A threonine on an exposed loop was the landmark of this site, and the starting nanobody gathered several of its residues around it. The target was a protein from Propionibacteriales annotated as a flavodoxin/nitric oxide synthase, possibly just one domain of it. Every structure and every effect on binding here came from computation, and none was measured.

The target sequence: MNPASALVVVESCWGNTATIGRTVADALRAEGIDVTVVSAQDAPEVVPATVALLLIGAPTHNMGLPGPSTRRIAATRGAPTTGPGVAEWIDQVRLDGTPQILPFDTHVSGFSGSAAKAIRRRLRTRRIDARVGTGFLVAGEPPTLRPGETERAAAWGAQLARA

The starting nanobody: QVQLVESGGGLVQAGGSLRLSCAASGSTVSNNRMGWYRQAPGKQRELVAAITISGTIEYADSVKGRFTLSRDNAKNTVYLQMNSLKPEDTAVYYCNVRGSRSYWGQGTQVTVSS

Predicted complex (target, then binder):
Amino acid sequence: MNPASALVVVESCWGNTATIGRTVADALRAEGIDVTVVSAQDAPEVVPATVALLLIGAPTHNMGLPGPSTRRIAATRGAPTTGPGVAEWIDQVRLDGTPQILPFDTHVSGFSGSAAKAIRRRLRTRRIDARVGTGFLVAGEPPTLRPGETERAAAWGAQLARA
Amino acid sequence: QVQLVESGGGLVQAGGSLRLSCAASGSTVSNNRMGWYRQAPGKQRELVAAITISGTIEYADSVKGRFTLSRDNAKNTVYLQMNSLKPEDTAVYYCNVRGSRSYWGQGTQVTVSS
């Protein structure tokens, strides 16, 4: 009856960004919103006009979005990463509607940069407007979400349902 | 992008009714948050009623029970049925869609005489 109105596209090297994406999606679903969650590799070339809310998440690499070299480095350290991600998807995606676009990221500190900001900038080069993004903290080796971050993600998802 | 056209405003006596329409064109917005805001002279723009992306409808407390928001997806249009109008409802009413950015109509004047 209710077609999917939210799409979450996630790239994740260690699972943390994917966990944030699933947590936000579950919070939206609890508010009655039909949500599809996909990896960047499986993301559609065309975002359908039914999508009113588009969340795009990536881990922060070298102050920005993951690329081939940083993905390769993560893989040598045990991350199950492959192929193209959010950066490559953004370069080719088409939007049939006018979704609110909400970037998010994982990052190690306020000084490490923000993939969410990089997502917004990259979309702007294609004349696609996005809102200011939200970041989530990770720590350790391999990185894991800091305490409280999944709770923050759930709260953010609940807030977005009313947006 | 998205263009919003309001209609249905006008002058009405207290206790009367009006029905506002907002037609969206340029893009399908059937699942986007859509609604009505109003602004009286010297006051800040305030929410009147909106349908959220989940399909729930939010009303300002001052209009609950008197105003009804509805949506016709086939026409890409939202309606605001305003009953039991009061002079305090006098304002310019603006249609809003939350998309890649916030889209606003030009506004339609509603004047309720006592």

Numbering ran sequentially along each chain, with no antibody scheme. The landmark was the target's Thr98, modelled against the binder's framework residue Val2, Asn32 in CDR1, and Ser100 and Tyr103 in CDR3. CDR1 also reached the target's Ala49, Thr50 and C-terminus, while CDR2 lay against its Ile33. Each variant introduced swaps into the best binder so far, which we will call the baseline.

## Variant 1

Due to swapping serine 54 to glycine and glycine 99 to arginine, the predicted interaction was badly undermined. In the binder, Ser54 had rested on the target's Ile33, and Gly99 had grazed its Thr98, Pro99 and Gln100. The variant had no reliable placement. Arginine may have crowded that loop, though removing the serine side chain could also have mattered.

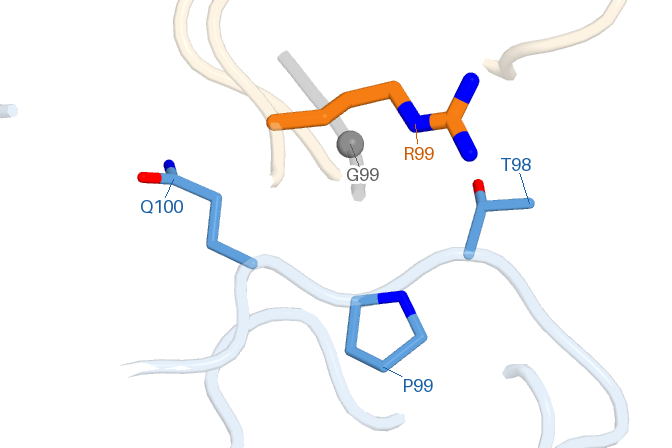
Glycine 99 to arginine beside the target's Thr98, Pro99 and Gln100, with the old residue gray, the new one orange and the target blue. In every panel, a dashed line is a polar contact in that particular model; the text follows the consensus of the predictions, so the two can differ.

## Variant 2

Threonine 28 to leucine and threonine 52 to tyrosine left the nanobody a stronger predicted binder. Leu28, in CDR1, still sat against the target's Ala49, a nonpolar partner suited to leucine. In CDR2, Thr52 had only brushed the target's Ala161, whereas Tyr52 lay against its Arg162 and hydrogen-bonded to it. That extra reach plausibly helped offset lost packing on the target's Leu53, Ile33 and Gln100. Both swaps entered the baseline.

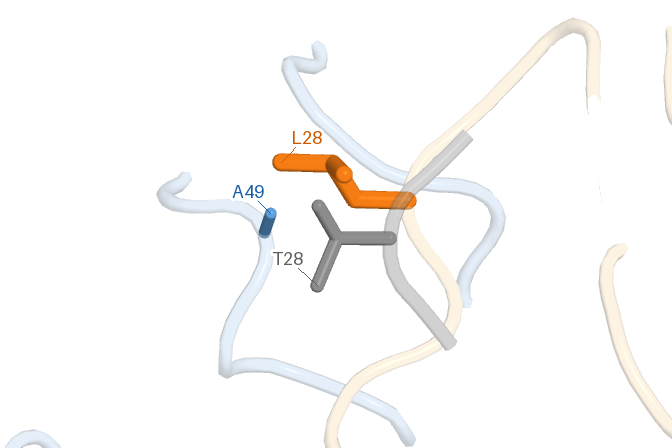
Threonine 28 to leucine beside the target's Ala49.

## Variant 3

With asparagine 31 to alanine and tyrosine 103 to aspartate, the interface was predicted to bind far worse. The binder's Asn31 had hydrogen-bonded to the backbone of the target's Thr50, which an alanine side chain cannot do. Aspartate put a charge where Tyr103 had lightly touched the target's Thr98. No trustworthy complex emerged to separate these effects.

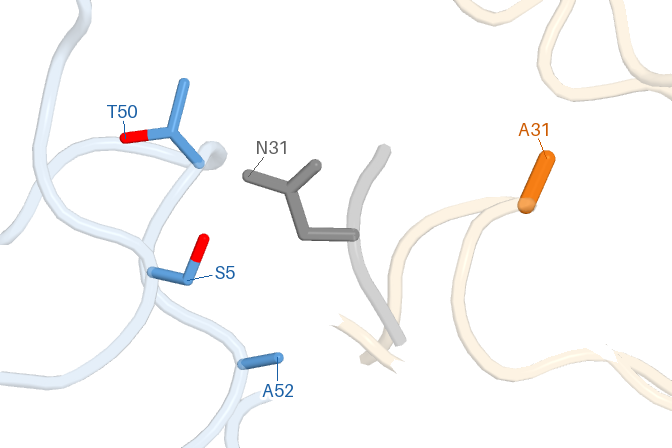
Asparagine 31 to alanine, overlaid on the baseline pose, near the target's Ser5, Thr50 and Ala52.

## Variant 4

The predicted effect of valine 29 to asparagine and serine 30 to tyrosine was a reduction in binding. Val29 had skimmed the target's Thr98, while Asn29 packed against its Ala49 and Thr50 and bonded to the Ala49 backbone. Ser30 had held that backbone before, but Tyr30 found no lasting partner. The binder's Ile53 regained the target's Leu53, yet Val2 and Leu28 lost their packing and Ser100 lost a backbone bond to the target's Thr98. The losses apparently outweighed the gains.

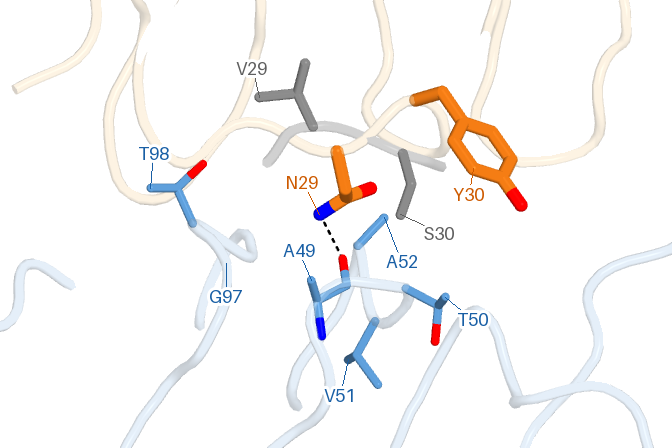
Valine 29 to asparagine and serine 30 to tyrosine near the target's Ala49, Thr50 and Thr98.

## Variant 5

Leucine 28 to glutamine, serine 30 to threonine, asparagine 31 to serine and tyrosine 103 to valine likely made a much looser binder, by prediction. Ser31 preserved the hydrogen bond to the target's Thr50 backbone. However, Gln28 only grazed the target's Ala49, where leucine had packed, and neither Thr30 nor Val103 held a steady contact. Several modest losses may have added up.

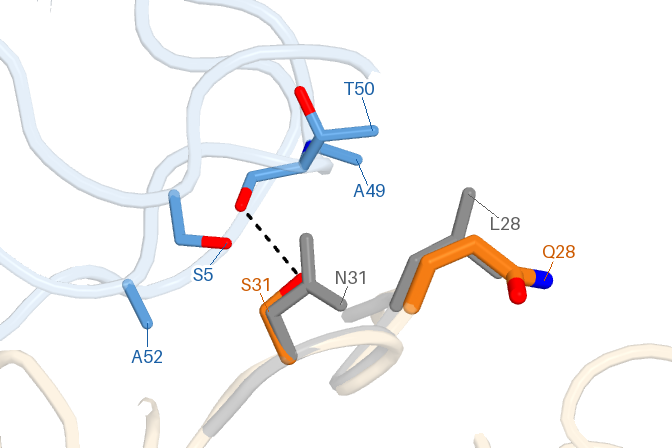
Asparagine 31 to serine and leucine 28 to glutamine near the target's Ser5, Ala49 and Thr50.

## Variant 6

Due to asparagine 31 to glycine, arginine 98 to histidine, glycine 99 to glutamate and tyrosine 103 to arginine, the modelled interaction was severely weakened. Glycine removed the side chain that had bonded to the target's Thr50. The CDR3 swaps rearranged charge at positions that had lightly touched the target's Thr98 loop and C-terminus. The binder's placement became uncertain, and no single cause stood out.

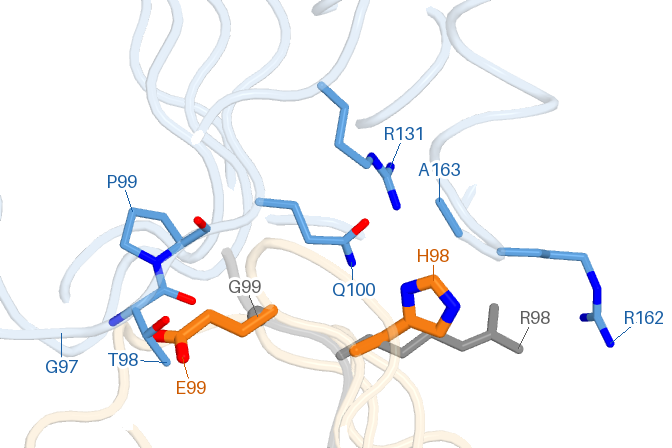
Arginine 98 to histidine and glycine 99 to glutamate, overlaid on the baseline pose, near the target's Thr98, Gln100 and Arg162.

## Variant 7

Serine 30 to aspartate, asparagine 32 to methionine, isoleucine 53 to leucine and glycine 99 to threonine left a far weaker predicted binder. It had no dependable pose. The binder's Asn32 had packed against the target's Ala52 and bonded to its Thr98 backbone, a polar role methionine cannot fill. The other swaps altered residues facing the target's Ala49, Ile33 and Thr98 loop, so any could have contributed.

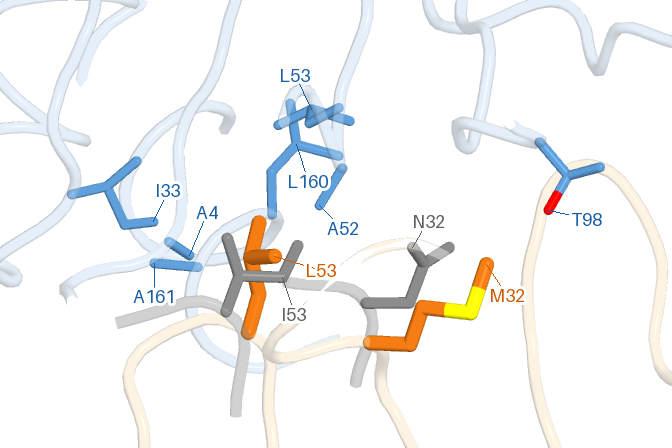
Isoleucine 53 to leucine and asparagine 32 to methionine near the target's Ile33, Ala52 and Thr98.

## Variant 8

With asparagine 31 to serine and isoleucine 53 to glutamate, the computed interface bound far worse. The binder's Ile53 had covered the target's Ile33 and Ala52, a greasy patch ill suited to a carboxylate. Ser31 had kept its bond to the target's Thr50 in variant 5, so glutamate was the likelier reason that no credible pose formed here.

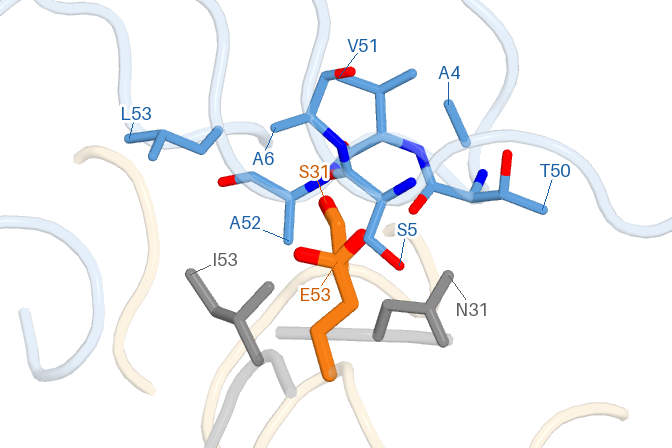
Isoleucine 53 to glutamate and asparagine 31 to serine, overlaid on the baseline pose, near the target's Thr50, Ala52 and Leu53.

## Variant 9

The effect of leucine 28 to threonine, asparagine 32 to tyrosine, tyrosine 52 to threonine and serine 100 to leucine was a large drop in predicted binding. The threonines merely restored starting residues. The binder's Asn32 and Ser100, however, had both hydrogen-bonded to the target's Thr98, with Ser100 also pairing backbone to backbone along that loop. Bulkier replacements may have disrupted this close fit, and the complex could not be modelled with confidence.

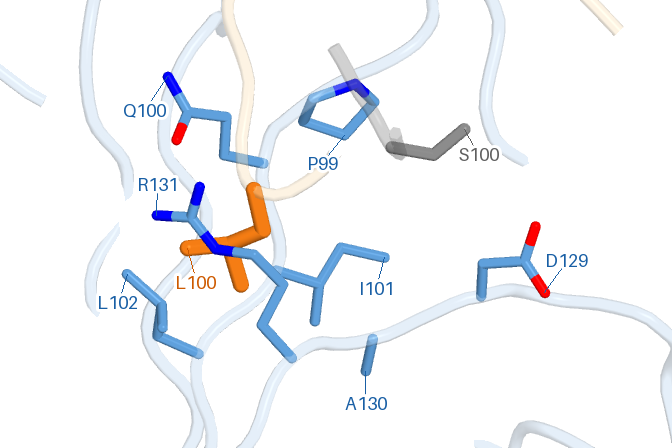
Serine 100 to leucine, overlaid on the baseline pose, near the target's Pro99, Gln100 and Asp129.

## Variant 10

Asparagine 31 to histidine and tyrosine 103 to threonine were predicted to make a much looser binder. No reliable arrangement was found. Histidine can donate a hydrogen bond, but its ring may not have met the target's Thr50 backbone as Asn31 had. Threonine also removed the aromatic ring beside the target's Thr98.

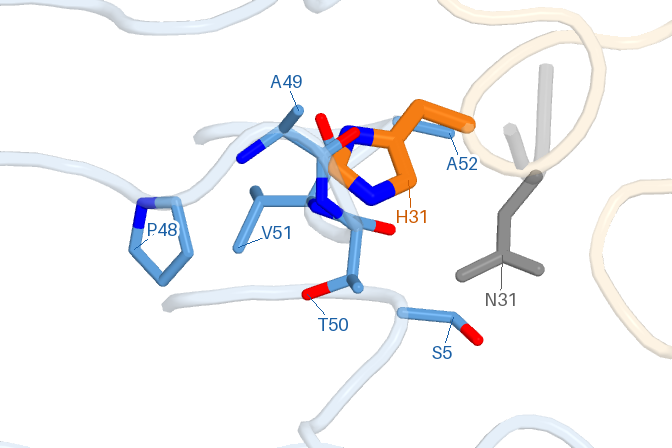
Asparagine 31 to histidine, overlaid on the baseline pose, near the target's Ser5, Ala49 and Thr50.

## Variant 11

Due to isoleucine 53 to valine and tyrosine 103 to tryptophan, the predicted interaction was sharply undermined. Valine offered slightly less surface to the target's Ile33 and Ala52, and tryptophan brought a larger ring toward its Thr98. Both swaps were conservative, and the old contacts did not readily explain why the pose became unreliable.

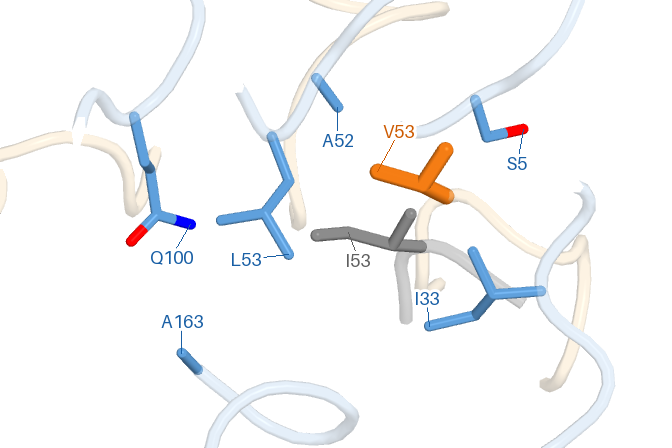
Isoleucine 53 to valine, overlaid on the baseline pose, near the target's Ile33, Ala52 and Leu53.

## Variant 12

Asparagine 32 to tyrosine, tyrosine 52 to threonine, glycine 99 to alanine and serine 100 to leucine left a much weaker binder in the prediction. As in variant 9, the ring against the target's Arg162 and the small polar side chains at its Thr98 were replaced together, and the pose was again uncertain. Keeping the binder's Leu28 brought no rescue, and alanine's own effect remained hidden.

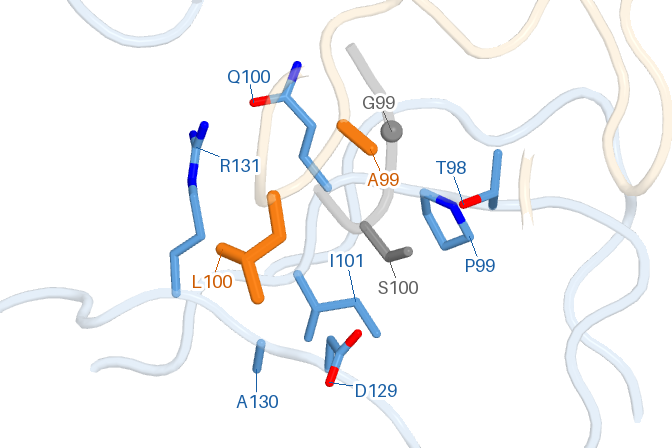
Serine 100 to leucine and glycine 99 to alanine, overlaid on the baseline pose, near the target's Thr98, Pro99 and Gln100.

## Variant 13

With serine 30 to asparagine, asparagine 31 to arginine, arginine 33 to threonine and tyrosine 52 to phenylalanine, the interface was predicted to bind better. Asn30 gave up the bond to the target's Ala49. Arg31 traded a backbone bond to the target's Thr50 for packing there, and reached its Ser5 with a hydrogen bond. Thr33 bonded to the backbone of the target's Ala163, while the binder's Arg98 took over the Arg162 backbone that Arg33 had held.

Phe52 stayed against the target's Arg162 without a hydrogen bond, suggesting that the ring sufficed, and the binder's Ser54 regained the target's Ile33. No swap could be credited alone, and all of them joined the baseline.

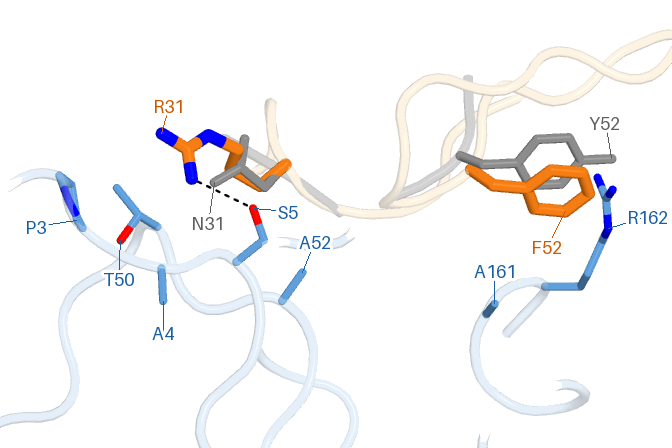
Asparagine 31 to arginine and tyrosine 52 to phenylalanine near the target's Ser5, Thr50 and Arg162.

## Variant 14

The computed effect of asparagine 32 to aspartate and phenylalanine 52 to tyrosine was a steep reduction in binding. Tyr52 still packed against the target's Arg162, and Ile53 picked up its Leu53. But Asp32 only brushed the target's Ala52 and Thr98, losing asparagine's backbone bond, and the binder's Ser100 also lost bonds to that threonine. Since Tyr52 had served in an earlier baseline, suspicion fell on aspartate, which lacks the amide hydrogens to donate such a bond.

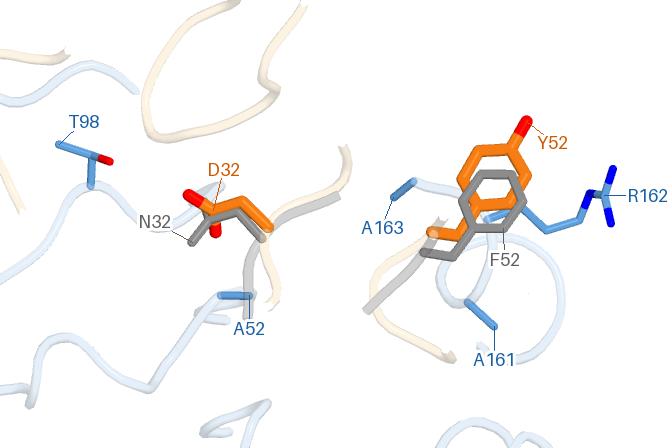
Phenylalanine 52 to tyrosine and asparagine 32 to aspartate near the target's Ala52, Thr98 and Arg162.

## Variant 15

Leucine 28 to lysine, asparagine 32 to serine, phenylalanine 52 to methionine and serine 100 to tyrosine likely made a far looser binder, according to the modelling. The swaps put a charge by the target's Ala49, removed the ring from its Arg162, and resized both small polar partners of its Thr98. With no convincing pose, the damage could not be apportioned.

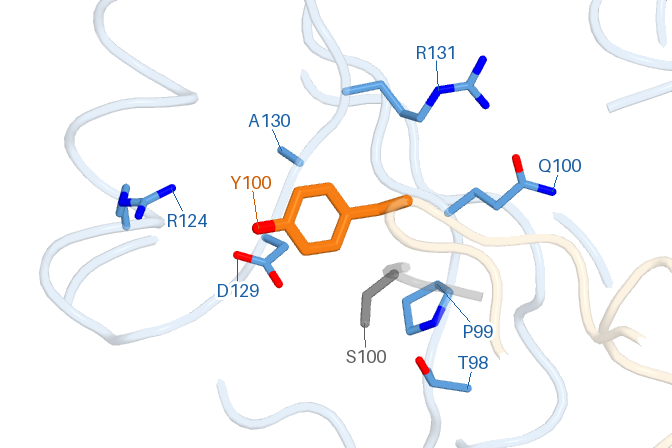
Serine 100 to tyrosine, overlaid on the baseline pose, near the target's Thr98, Pro99 and Asp129.

## Variant 16

Due to serine 54 to aspartate and serine 100 to proline, the predicted interaction was greatly weakened. Proline lacks both the hydroxyl and the backbone NH with which the binder's Ser100 could engage the target's Thr98 loop. Aspartate, meanwhile, brought a charge to a position that had rested on the target's nonpolar Ile33. Either could explain why the binder found no secure placement.

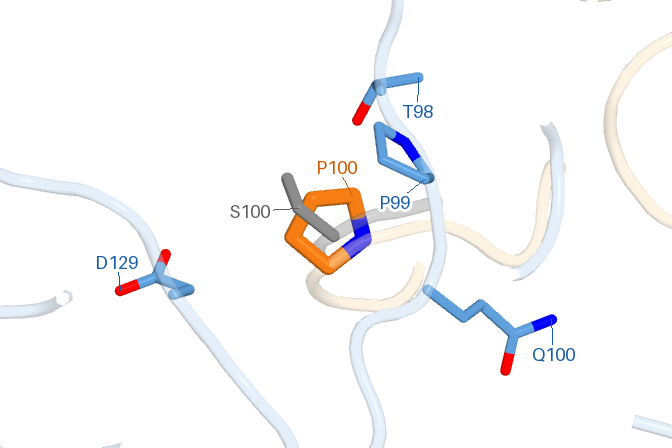
Serine 100 to proline, overlaid on the baseline pose, near the target's Thr98, Pro99 and Gln100.

## Variant 17

Leucine 28 to glutamate and glycine 99 to lysine left a far weaker predicted binder. Its position on the target was unresolved. Glutamate was a poor chemical match for the target's Ala49, where leucine had packed. Every replacement of the binder's Gly99 had now accompanied a large loss, hinting at little room beside the target's Thr98 loop, although none was tested alone.

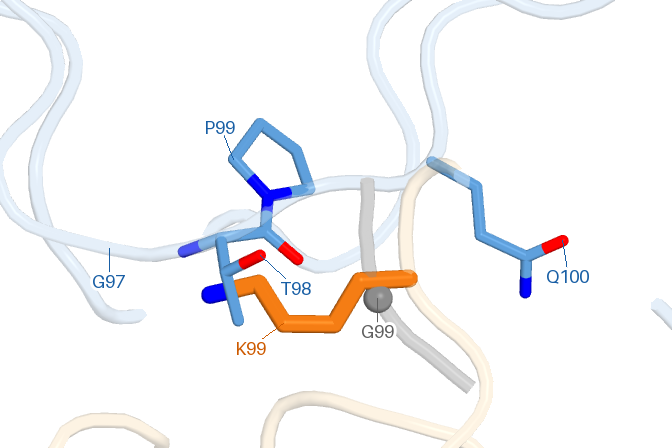
Glycine 99 to lysine, overlaid on the baseline pose, near the target's Thr98, Pro99 and Gln100.

## Variant 18

With asparagine 32 to methionine, threonine 33 to valine, isoleucine 53 to arginine and serine 54 to alanine, the interface was expected to bind far worse. Methionine and valine removed polar groups that had faced the backbone of the target's Thr98 and Ala163. The CDR2 swaps put a charge at the target's Ile33 and Ala52 and trimmed the neighbouring serine. These changes may have combined to leave no believable complex.

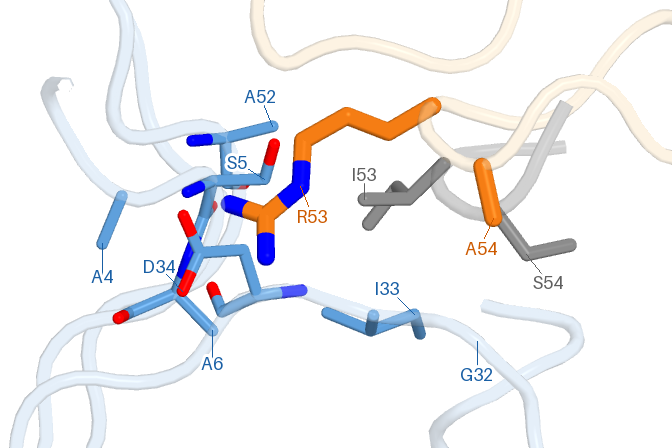
Isoleucine 53 to arginine and serine 54 to alanine, overlaid on the baseline pose, near the target's Gly32, Ile33 and Ala52.

## What the target favored

The best design was variant 13, which differed from the start by Leu28, Asn30, Arg31, Thr33 and Phe52. Its interface was modelled confidently, and its predicted binding was far better than the starting nanobody's.

Its sequence: QVQLVESGGGLVQAGGSLRLSCAASGSLVNRNTMGWYRQAPGKQRELVAAIFISGTIEYADSVKGRFTLSRDNAKNTVYLQMNSLKPEDTAVYYCNVRGSRSYWGQGTQVTVSS

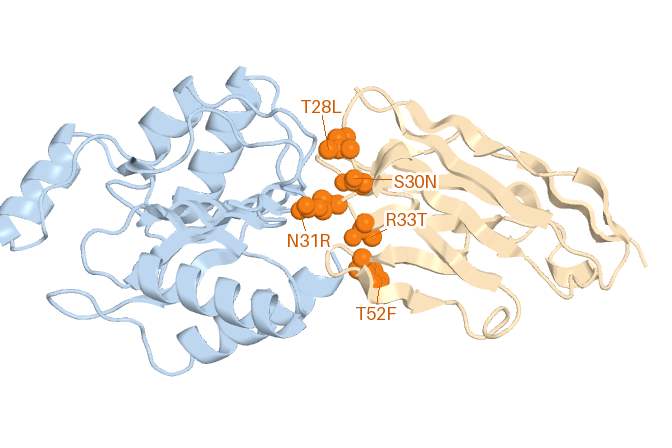
The final complex, with the target pale blue, the binder pale orange and side chains that differ from the start as orange spheres.

Because swaps always came in groups, each preference was an inference. Above all, the predictions favored a close polar fit to the target's Thr98 loop. That meant the binder's Asn32 bonding to its backbone, Ser100 engaging it through both backbone and hydroxyl, and Gly99 alongside, with Val2 and Tyr103 packed against the threonine.

Around that centre, they favored nonpolar side chains on nonpolar surface: the binder's Leu28 on the target's Ala49, and Ile53 on its Ile33 and Ala52, flanked by Ser54. They also favored an aromatic ring at binder position 52 against the target's Arg162. At the edges, the binder's Arg31 reached the target's Ser5, and its Thr33 and Arg98 bonded to the target's C-terminal backbone.

The changes to avoid, by these predictions, were charges at binder positions 28, 53 and 54, any side chain at 99, bulk or proline at 100, and replacement of Asn32, Ile53 or Tyr103, even by a close relative.